# Tuning a nanobody against a ribonuclease P protein

The target is the protein component of ribonuclease P from Chloroflexota, or possibly one domain of it: MRKQLRLRRAKDFARLRQQGQTIRHPLMILSLLPNDLPYNRYGIITSKRLGNAVKRNRTRRLIREAVRLLHDGLKQGYDVVIITRHESVGKPYKVIQEAVYQLFLRVNLVKENK

The binder starts as this nanobody: QVQLQESGGGLVQAGGSLRLSCAASGRLFGRYTAGWFRQAPGKEREFVAAVFGYTGLTYNADSVKGRFTISRDNAKNTVSLQMNSLKPEDTAVYYCAALLGFGFRASDVLYWGQGTQVTVSS

A model of the two together, with the target as the first chain:
């Protein structure tokens, strides 16, 4: 995922937490807020309570890959944070991929068919 | 606005096979998880099988694992359930369903079909 598409600053995460639309899913939580950019930015939060660094890094990598594959099919101009829940640890990639897709579908970010 | 219509139900002997089909209307059906639920007399609707809209990953209830196969054809806007090695306890009304979410509960279903009867004689 390109560096400019990553949400990094603490103030951007705080703005999302305070003002964002939030959707819950058994495997993860998605928060969404419009930005002033022609592209989406993405952040992924994993808590230390999910497990050791290896498990957390695997989960983050799977979500990042799922988002990367979906990015061009999404409406642009939003900051997005995905917060992992402990049920996501150990899930196969296709389960994570479907969860990410369904969250974007629920918030109406998936582009209409062409 | 998804409308679902099941077909392929009927009477079959134990050990036999049936193939259920579900025709969907609506241009966005392929985005939904498609599933089958069933309801035996005096019981609640229970999950049978599902196939995800995006990844195509499938799930089966434990009671039908290895015997039933769900598949979908997004070009024809259909979902099918191949039922092999049928048992009398598989007797039920089978419902096609469109849903979003995980856990495959009847409460997650957004659109139901009208149902088709499957009867397995001993």
């Amino acid at each position: 995922m390109r560096k400019q598409l990553r949400l990094r600053r603490a103030k951007d995460f705080a703005r999302l937490r305070q003002q964002g639309q939030t959707i819950r899913h058994p495997l993860m939580i998605l928060s969404l807020l419009p930005n002033d950019l022609p592209y989406n930015r993405y952040g992924i939060i994993t808590s230390k309570r999910l497990g050791n660094a290896v498990k957390r890094n695997r989960t983050r990598r799977l979500i990042r890959e799922a988002v990367r594959l979906l990015h061009d099919g999404l409406k642009q101009g939003y900051d997005v944070v995905i917060i992992t829940r402990h049920e996501s640890v150990g899930k196969p990639y296709k389960v994570i991929q479907e969860a990410v897709y369904q969250l974007f579908l629920r918030v109406n970010l998936v582009k209409e068919n062409k | 606005q998804v409308q679902l219509q099941e077909s392929g139900g009927g009477l079959v002997q134990a050990g036999g096979s049936l193939r259920l089909s579900c025709a969907a209307s609506g241009r966005l059906f392929g985005r939904y998880t498609a599933g089958w639920f069933r309801q035996a007399p005096g019981k609640e609707r229970e999950f049978v099988a599902a196939v995800f809209g995006y990844t195509g990953l499938t799930y089966n209830a434990d009671s039908v694992k290895g015997r039933f196969t769900i598949s979908r054809d997004n070009a024809k806007n259909t979902v099918s359930l191949q039922m092999n090695s049928l048992k009398p306890e598989d007797t039920a009304v089978y419902y096609c369903a469109a849903l979003l979410g995980f856990g495959f509960r009847a409460s997650d279903v957004l659109y139901w079909g009208q149902g088709t009867q499957v009867t397995v004689s001993s």

The site centres on a helical stretch of the target, from K94 to R106. The binder's CDR2 loop gathers around target E98, with CDR1 and CDR3 alongside. Numbering runs sequentially along each chain, not by an antibody scheme. Every structure and outcome here is computed, and none is measured.

## Round 1: Positions 31 and 52

Changing R to V at position 31 and F to K at position 52 is predicted to make binding far worse. Binder R31 lies against target L105 and hydrogen-bonds to the K111 backbone, while binder F52 rests on target E98. The variant finds no reliable pose, and either mutation could be responsible.

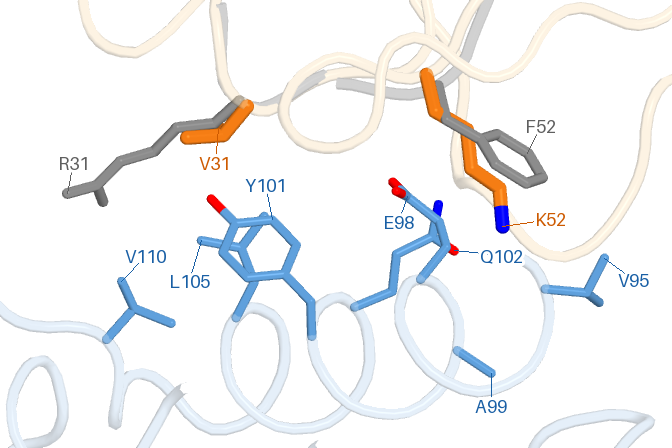
R to V at 31 and F to K at 52, overlaid on the earlier pose near target E98 and L105, with old side chains gray, new ones orange and target residues blue. These views use one predicted model apiece and draw its polar contacts as dashes; the discussion ignores those that don't recur across predictions.

## Round 2: Position 55

With T to E at position 55, predicted affinity drops sharply. Binder T55 hydrogen-bonds to target E98 through both side chain and backbone. Glutamate probably puts like charges together, though there is no dependable pose to check.

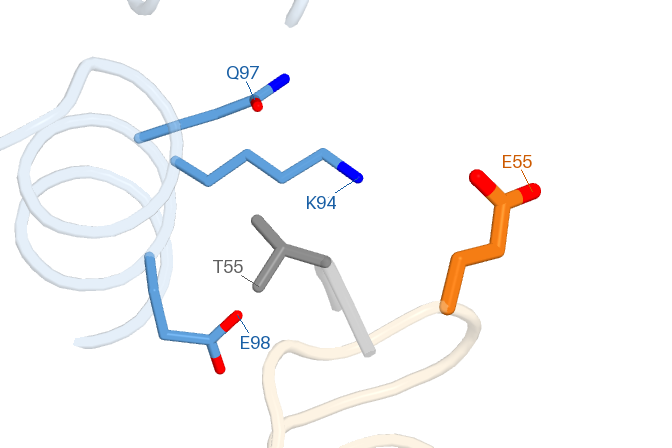
T to E at 55, overlaid near target K94, Q97 and E98.

## Round 3: Positions 31 and 54

The variant with R to H at position 31 and Y to I at position 54 is modelled as a much weaker binder. It replaces both the long arginine and a ring that covers target L70, Q97 and Y101. No clear pose emerges to separate the effects.

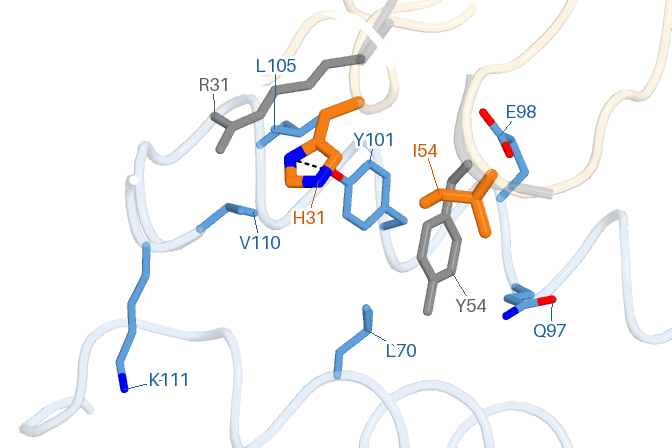
R to H at 31 and Y to I at 54, near target L70, Y101, L105 and K111.

## Round 4: Position 57

Changing L to W at position 57 is predicted to improve binding. Leucine only grazes target K94 and V95, whereas tryptophan settles against both and reaches P92. Its broad ring likely suits these nonpolar surfaces, including the lysine's carbon chain. Binder T55 also gains a hydrogen bond to the K94 backbone. This becomes the current lead.

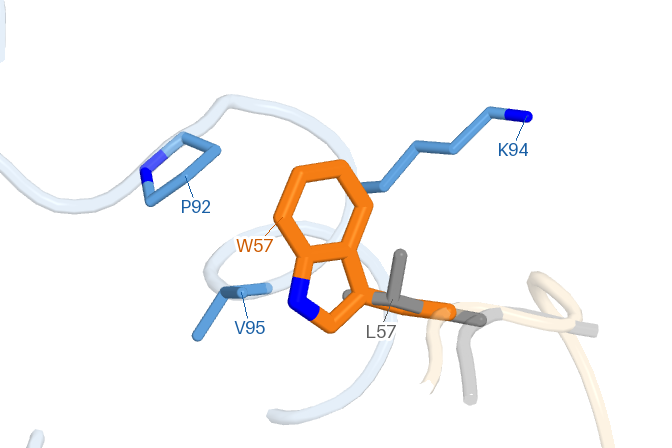
L to W at 57, beside target P92, K94 and V95.

## Round 5: Positions 31, 54 and 55

With R to E at position 31, Y to W at position 54 and T to L at position 55, computed affinity falls steeply. The binder reverses a charge, enlarges a ring and loses the hydroxyl facing target E98. Any of these could explain why it has no settled pose.

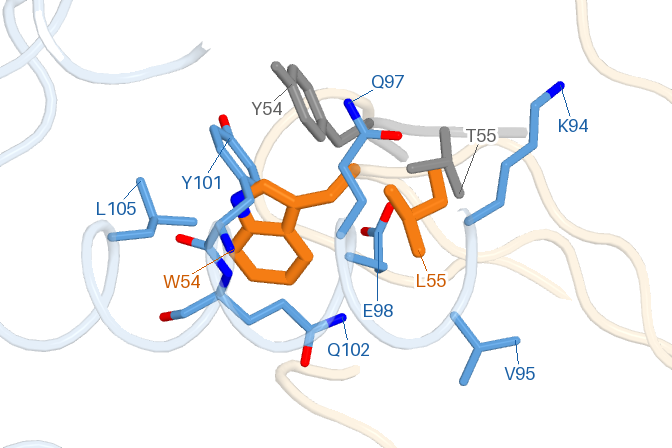
Y to W at 54 and T to L at 55, overlaid near target Q97, E98 and Y101.

## Round 6: Position 52

The variant with F to N at position 52 looks far weaker in the model. In the current lead, the ring lies against target V95 and E98. Small, polar asparagine probably cannot replace that surface, and the pose becomes uncertain.

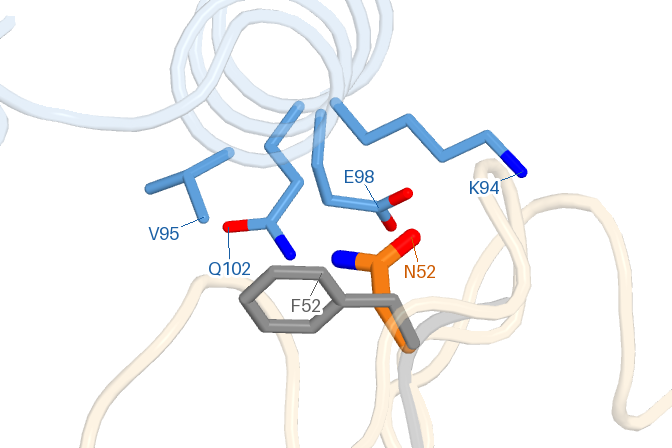
F to N at 52, overlaid near target V95 and E98.

## Round 7: Positions 55 and 102

Changing T to E at position 55 and F to H at position 102 is predicted to weaken binding greatly, leaving no trustworthy pose. Binder F102 touches target L27 and V95, but glutamate at 55 is already damaging alone in round 2, so we learn little about histidine.

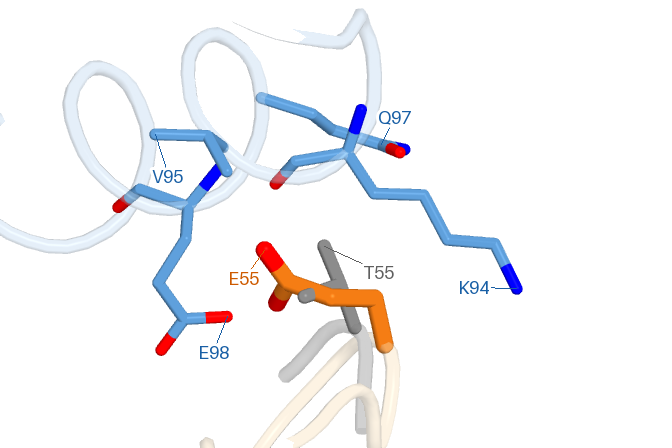
T to E at 55, overlaid near target K94, V95, Q97 and E98.

## Round 8: Position 55

With T to K at position 55, expected affinity plunges. Lysine might seem a natural partner for target E98, yet no firm pose results. Since both charges fare badly, the position probably depends on threonine's compact shape and hydroxyl.

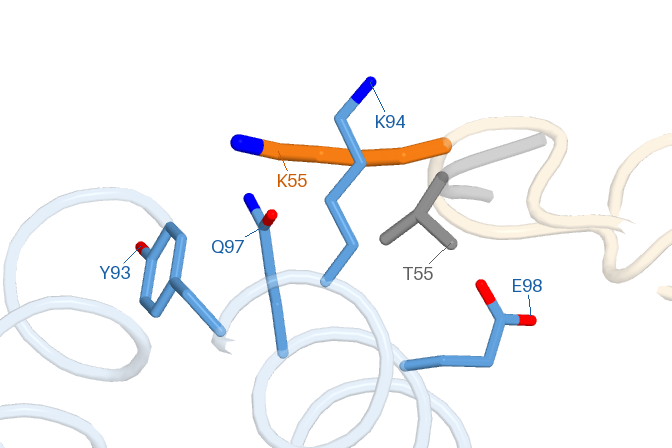
T to K at 55, overlaid near target K94, Q97 and E98.

## Round 9: Positions 53, 57 and 99

The variant with G to L at position 53, W to T at position 57 and L to G at position 99 is modelled as far weaker, with no reliable pose. Leucine may crowd the spot where binder G53's backbone bonds to target E98, and threonine gives up tryptophan's broad surface. Binder L99 has no steady target contact to lose.

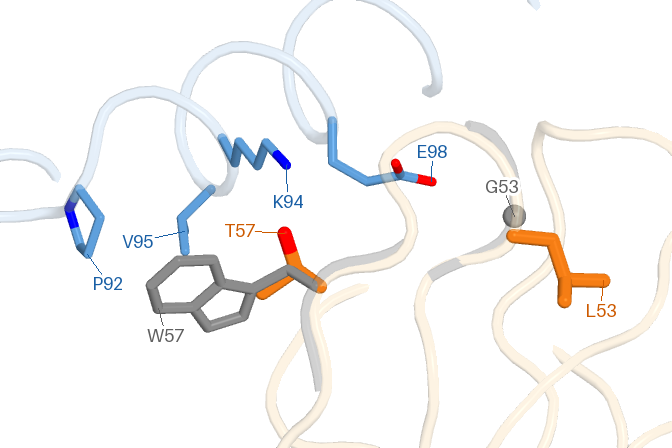
G to L at 53 and W to T at 57, overlaid near target P92, K94, V95 and E98.

## Round 10: Positions 54 and 103

Changing Y to L at position 54 and G to E at position 103 is predicted to strengthen binding. Binder L54 loses target L70 but keeps Q97, Y101 and the backbone bond to E98. Binder E103 now touches target P26, while L100 gains target Q102 and F102 gains target E98 and A99. CDR3 may be seated more closely, though neither mutation can claim the credit. Both join the current lead.

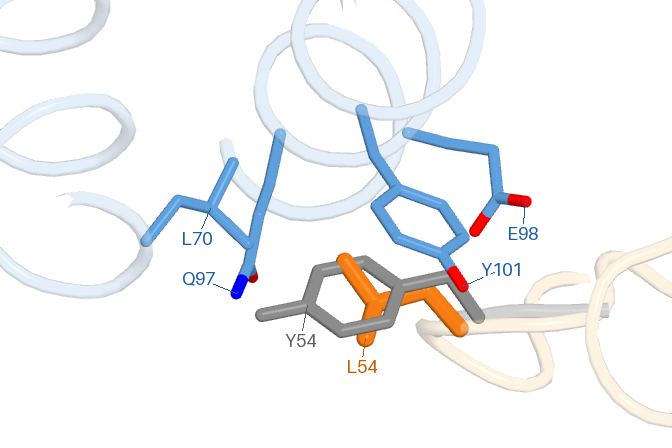
Y to L at 54, beside target L70, Q97, E98 and Y101.

## Round 11: Positions 99, 102 and 106

With L to G at position 99, F to T at position 102 and A to V at position 106, predicted affinity rises. Binder T102 keeps target H25, E98 and A99 but gives up L27, V95 and Q102. Binder E103 leaves target P26 and, in this design, forms a salt bridge with K91. Binder positions 99 and 106 make no steady target contact before or after, so the contacts do not clearly explain the gain. All three mutations carry forward.

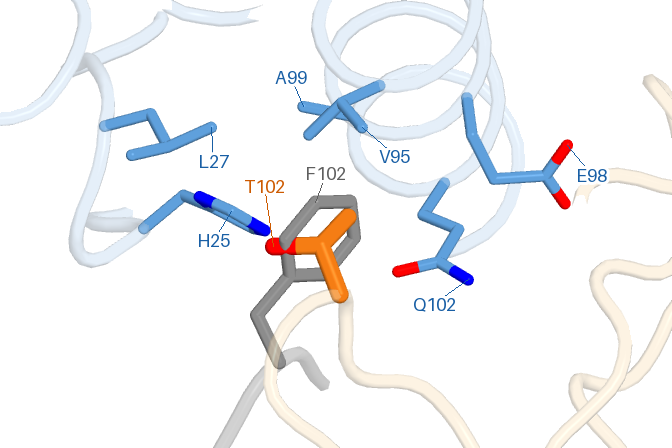
F to T at 102, beside target H25, L27, V95, E98 and A99.

## Round 12: Positions 54 and 57

The variant with L to M at position 54 and W to E at position 57 is computed to bind much more weakly, and its pose is unresolved. Glutamate seems a poor replacement for a ring on target P92 and V95, but methionine's effect beside Q97 and Y101 is not isolated.

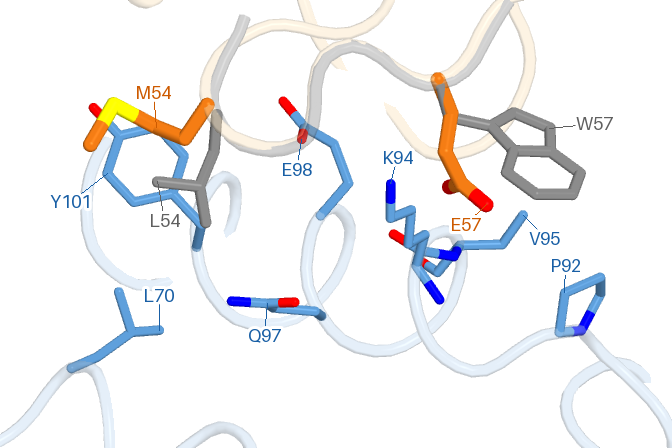
L to M at 54 and W to E at 57, overlaid near target P92, V95, Q97 and Y101.

## Round 13: Position 31

Changing R to K at position 31 is predicted to make binding worse. Lysine keeps the positive charge and the contact with target L105, but loses the hydrogen bond to the K111 backbone. Arginine's reach and branched tip therefore seem to matter beyond charge.

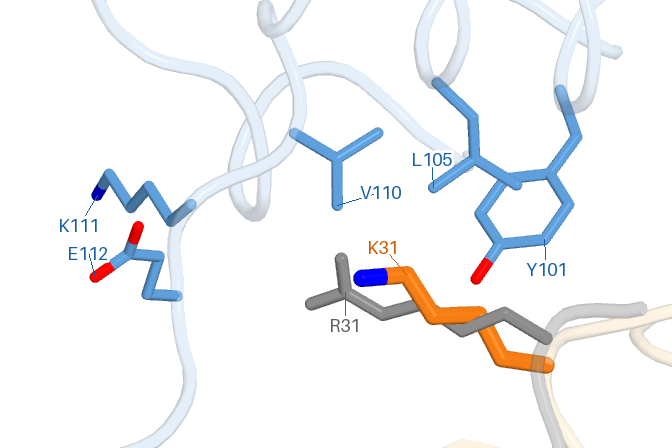
R to K at 31, beside target L105 and K111.

## Round 14: Positions 28, 52 and 101

With L to M at position 28, F to W at position 52 and G to A at position 101, modelled affinity drops heavily and no clear pose remains. Binder L28 has no steady target contact. Added bulk may crowd target V95 and E98 at 52, or disturb binder G101's backbone bond to target Q102.

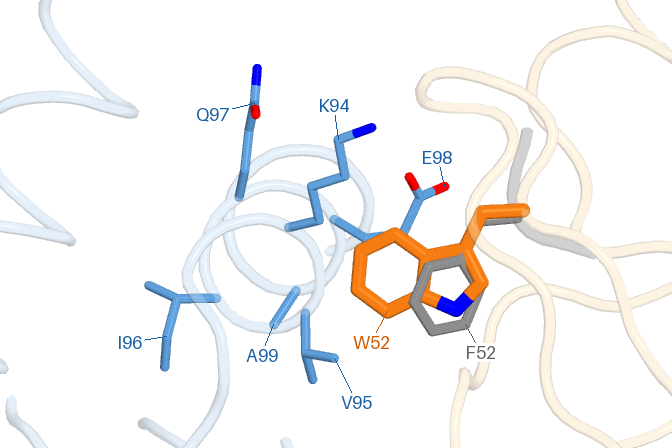
F to W at 52, overlaid near target V95 and E98.

## Round 15: Positions 33, 101 and 102

The variant with T to I at position 33, G to D at position 101 and T to I at position 102 is predicted to be far weaker. In the current lead, binder T33 and G101 both hydrogen-bond to target Q102. Now I33 merely rests against it and D101 only brushes it. Binder I102 adds target L27 and E103 regains P26, but those contacts apparently cannot offset the lost bonds.

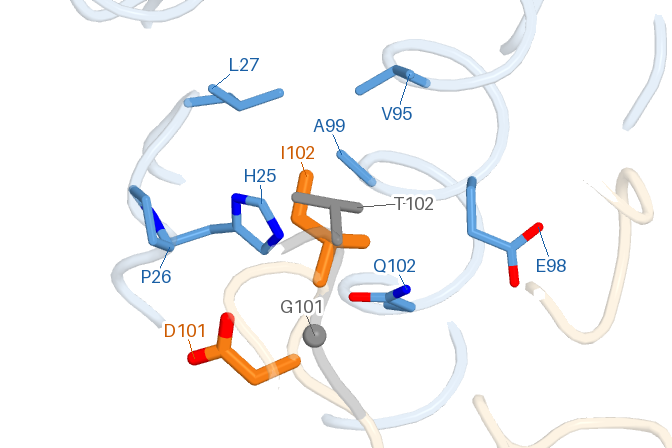
G to D at 101 and T to I at 102, near target H25, L27 and Q102.

## Round 16: Positions 27 and 31

Changing R to H at position 27 and R to N at position 31 is expected to make binding far worse. Binder position 27 loses its faint contact with target E112 and K114. Binder N31 hydrogen-bonds to target Y101 but gives up L105 and K111, plausibly the larger cost.

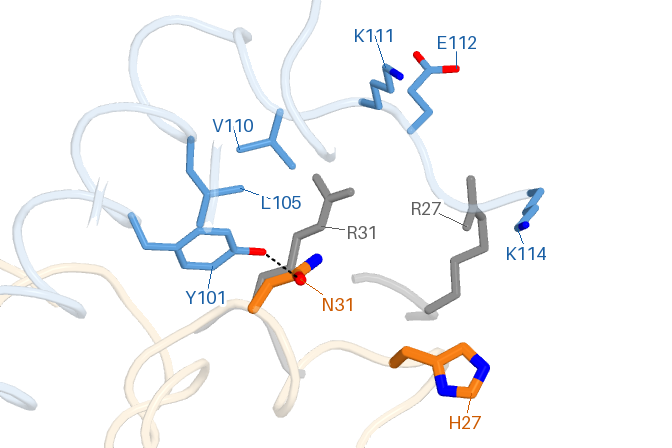
R to H at 27 and R to N at 31, near target Y101, L105, K111 and E112.

## What this target wants

The best design comes from round 11, with a confidently modelled interface and far better predicted binding than the start: QVQLQESGGGLVQAGGSLRLSCAASGRLFGRYTAGWFRQAPGKEREFVAAVFGLTGWTYNADSVKGRFTISRDNAKNTVSLQMNSLKPEDTAVYYCAAGLGTEFRVSDVLYWGQGTQVTVSS

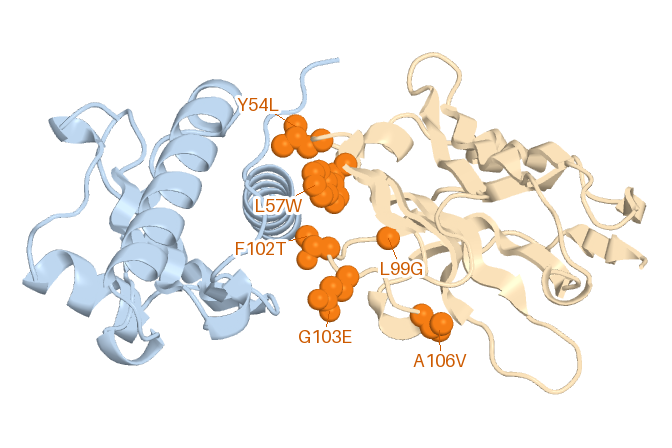
The final complex, with the target pale blue, the binder pale orange and the changed side chains as orange spheres.

The predictions favor a binder that holds target E98 through the backbone of G53, L54 and T55, plus the T55 hydroxyl. Around that core they favor nonpolar cover: F52 on target V95 and E98, L54 on Q97 and Y101, and a large W57 ring on P92, K94 and V95.

Further along, the favored design uses binder T33 and G101 to hydrogen-bond to target Q102, L100 to lie against Q102 and R106, and R31 to reach the K111 backbone. Small T102 near target H25 and acidic E103 near K91 complete it, though neither is tested alone.

The clearest things to avoid are a long charged side chain at binder position 55, a small polar one at 52, and even lysine in place of R31. Replacing the glycines at 53 and 101 also looks risky, although that evidence comes only from combined mutations.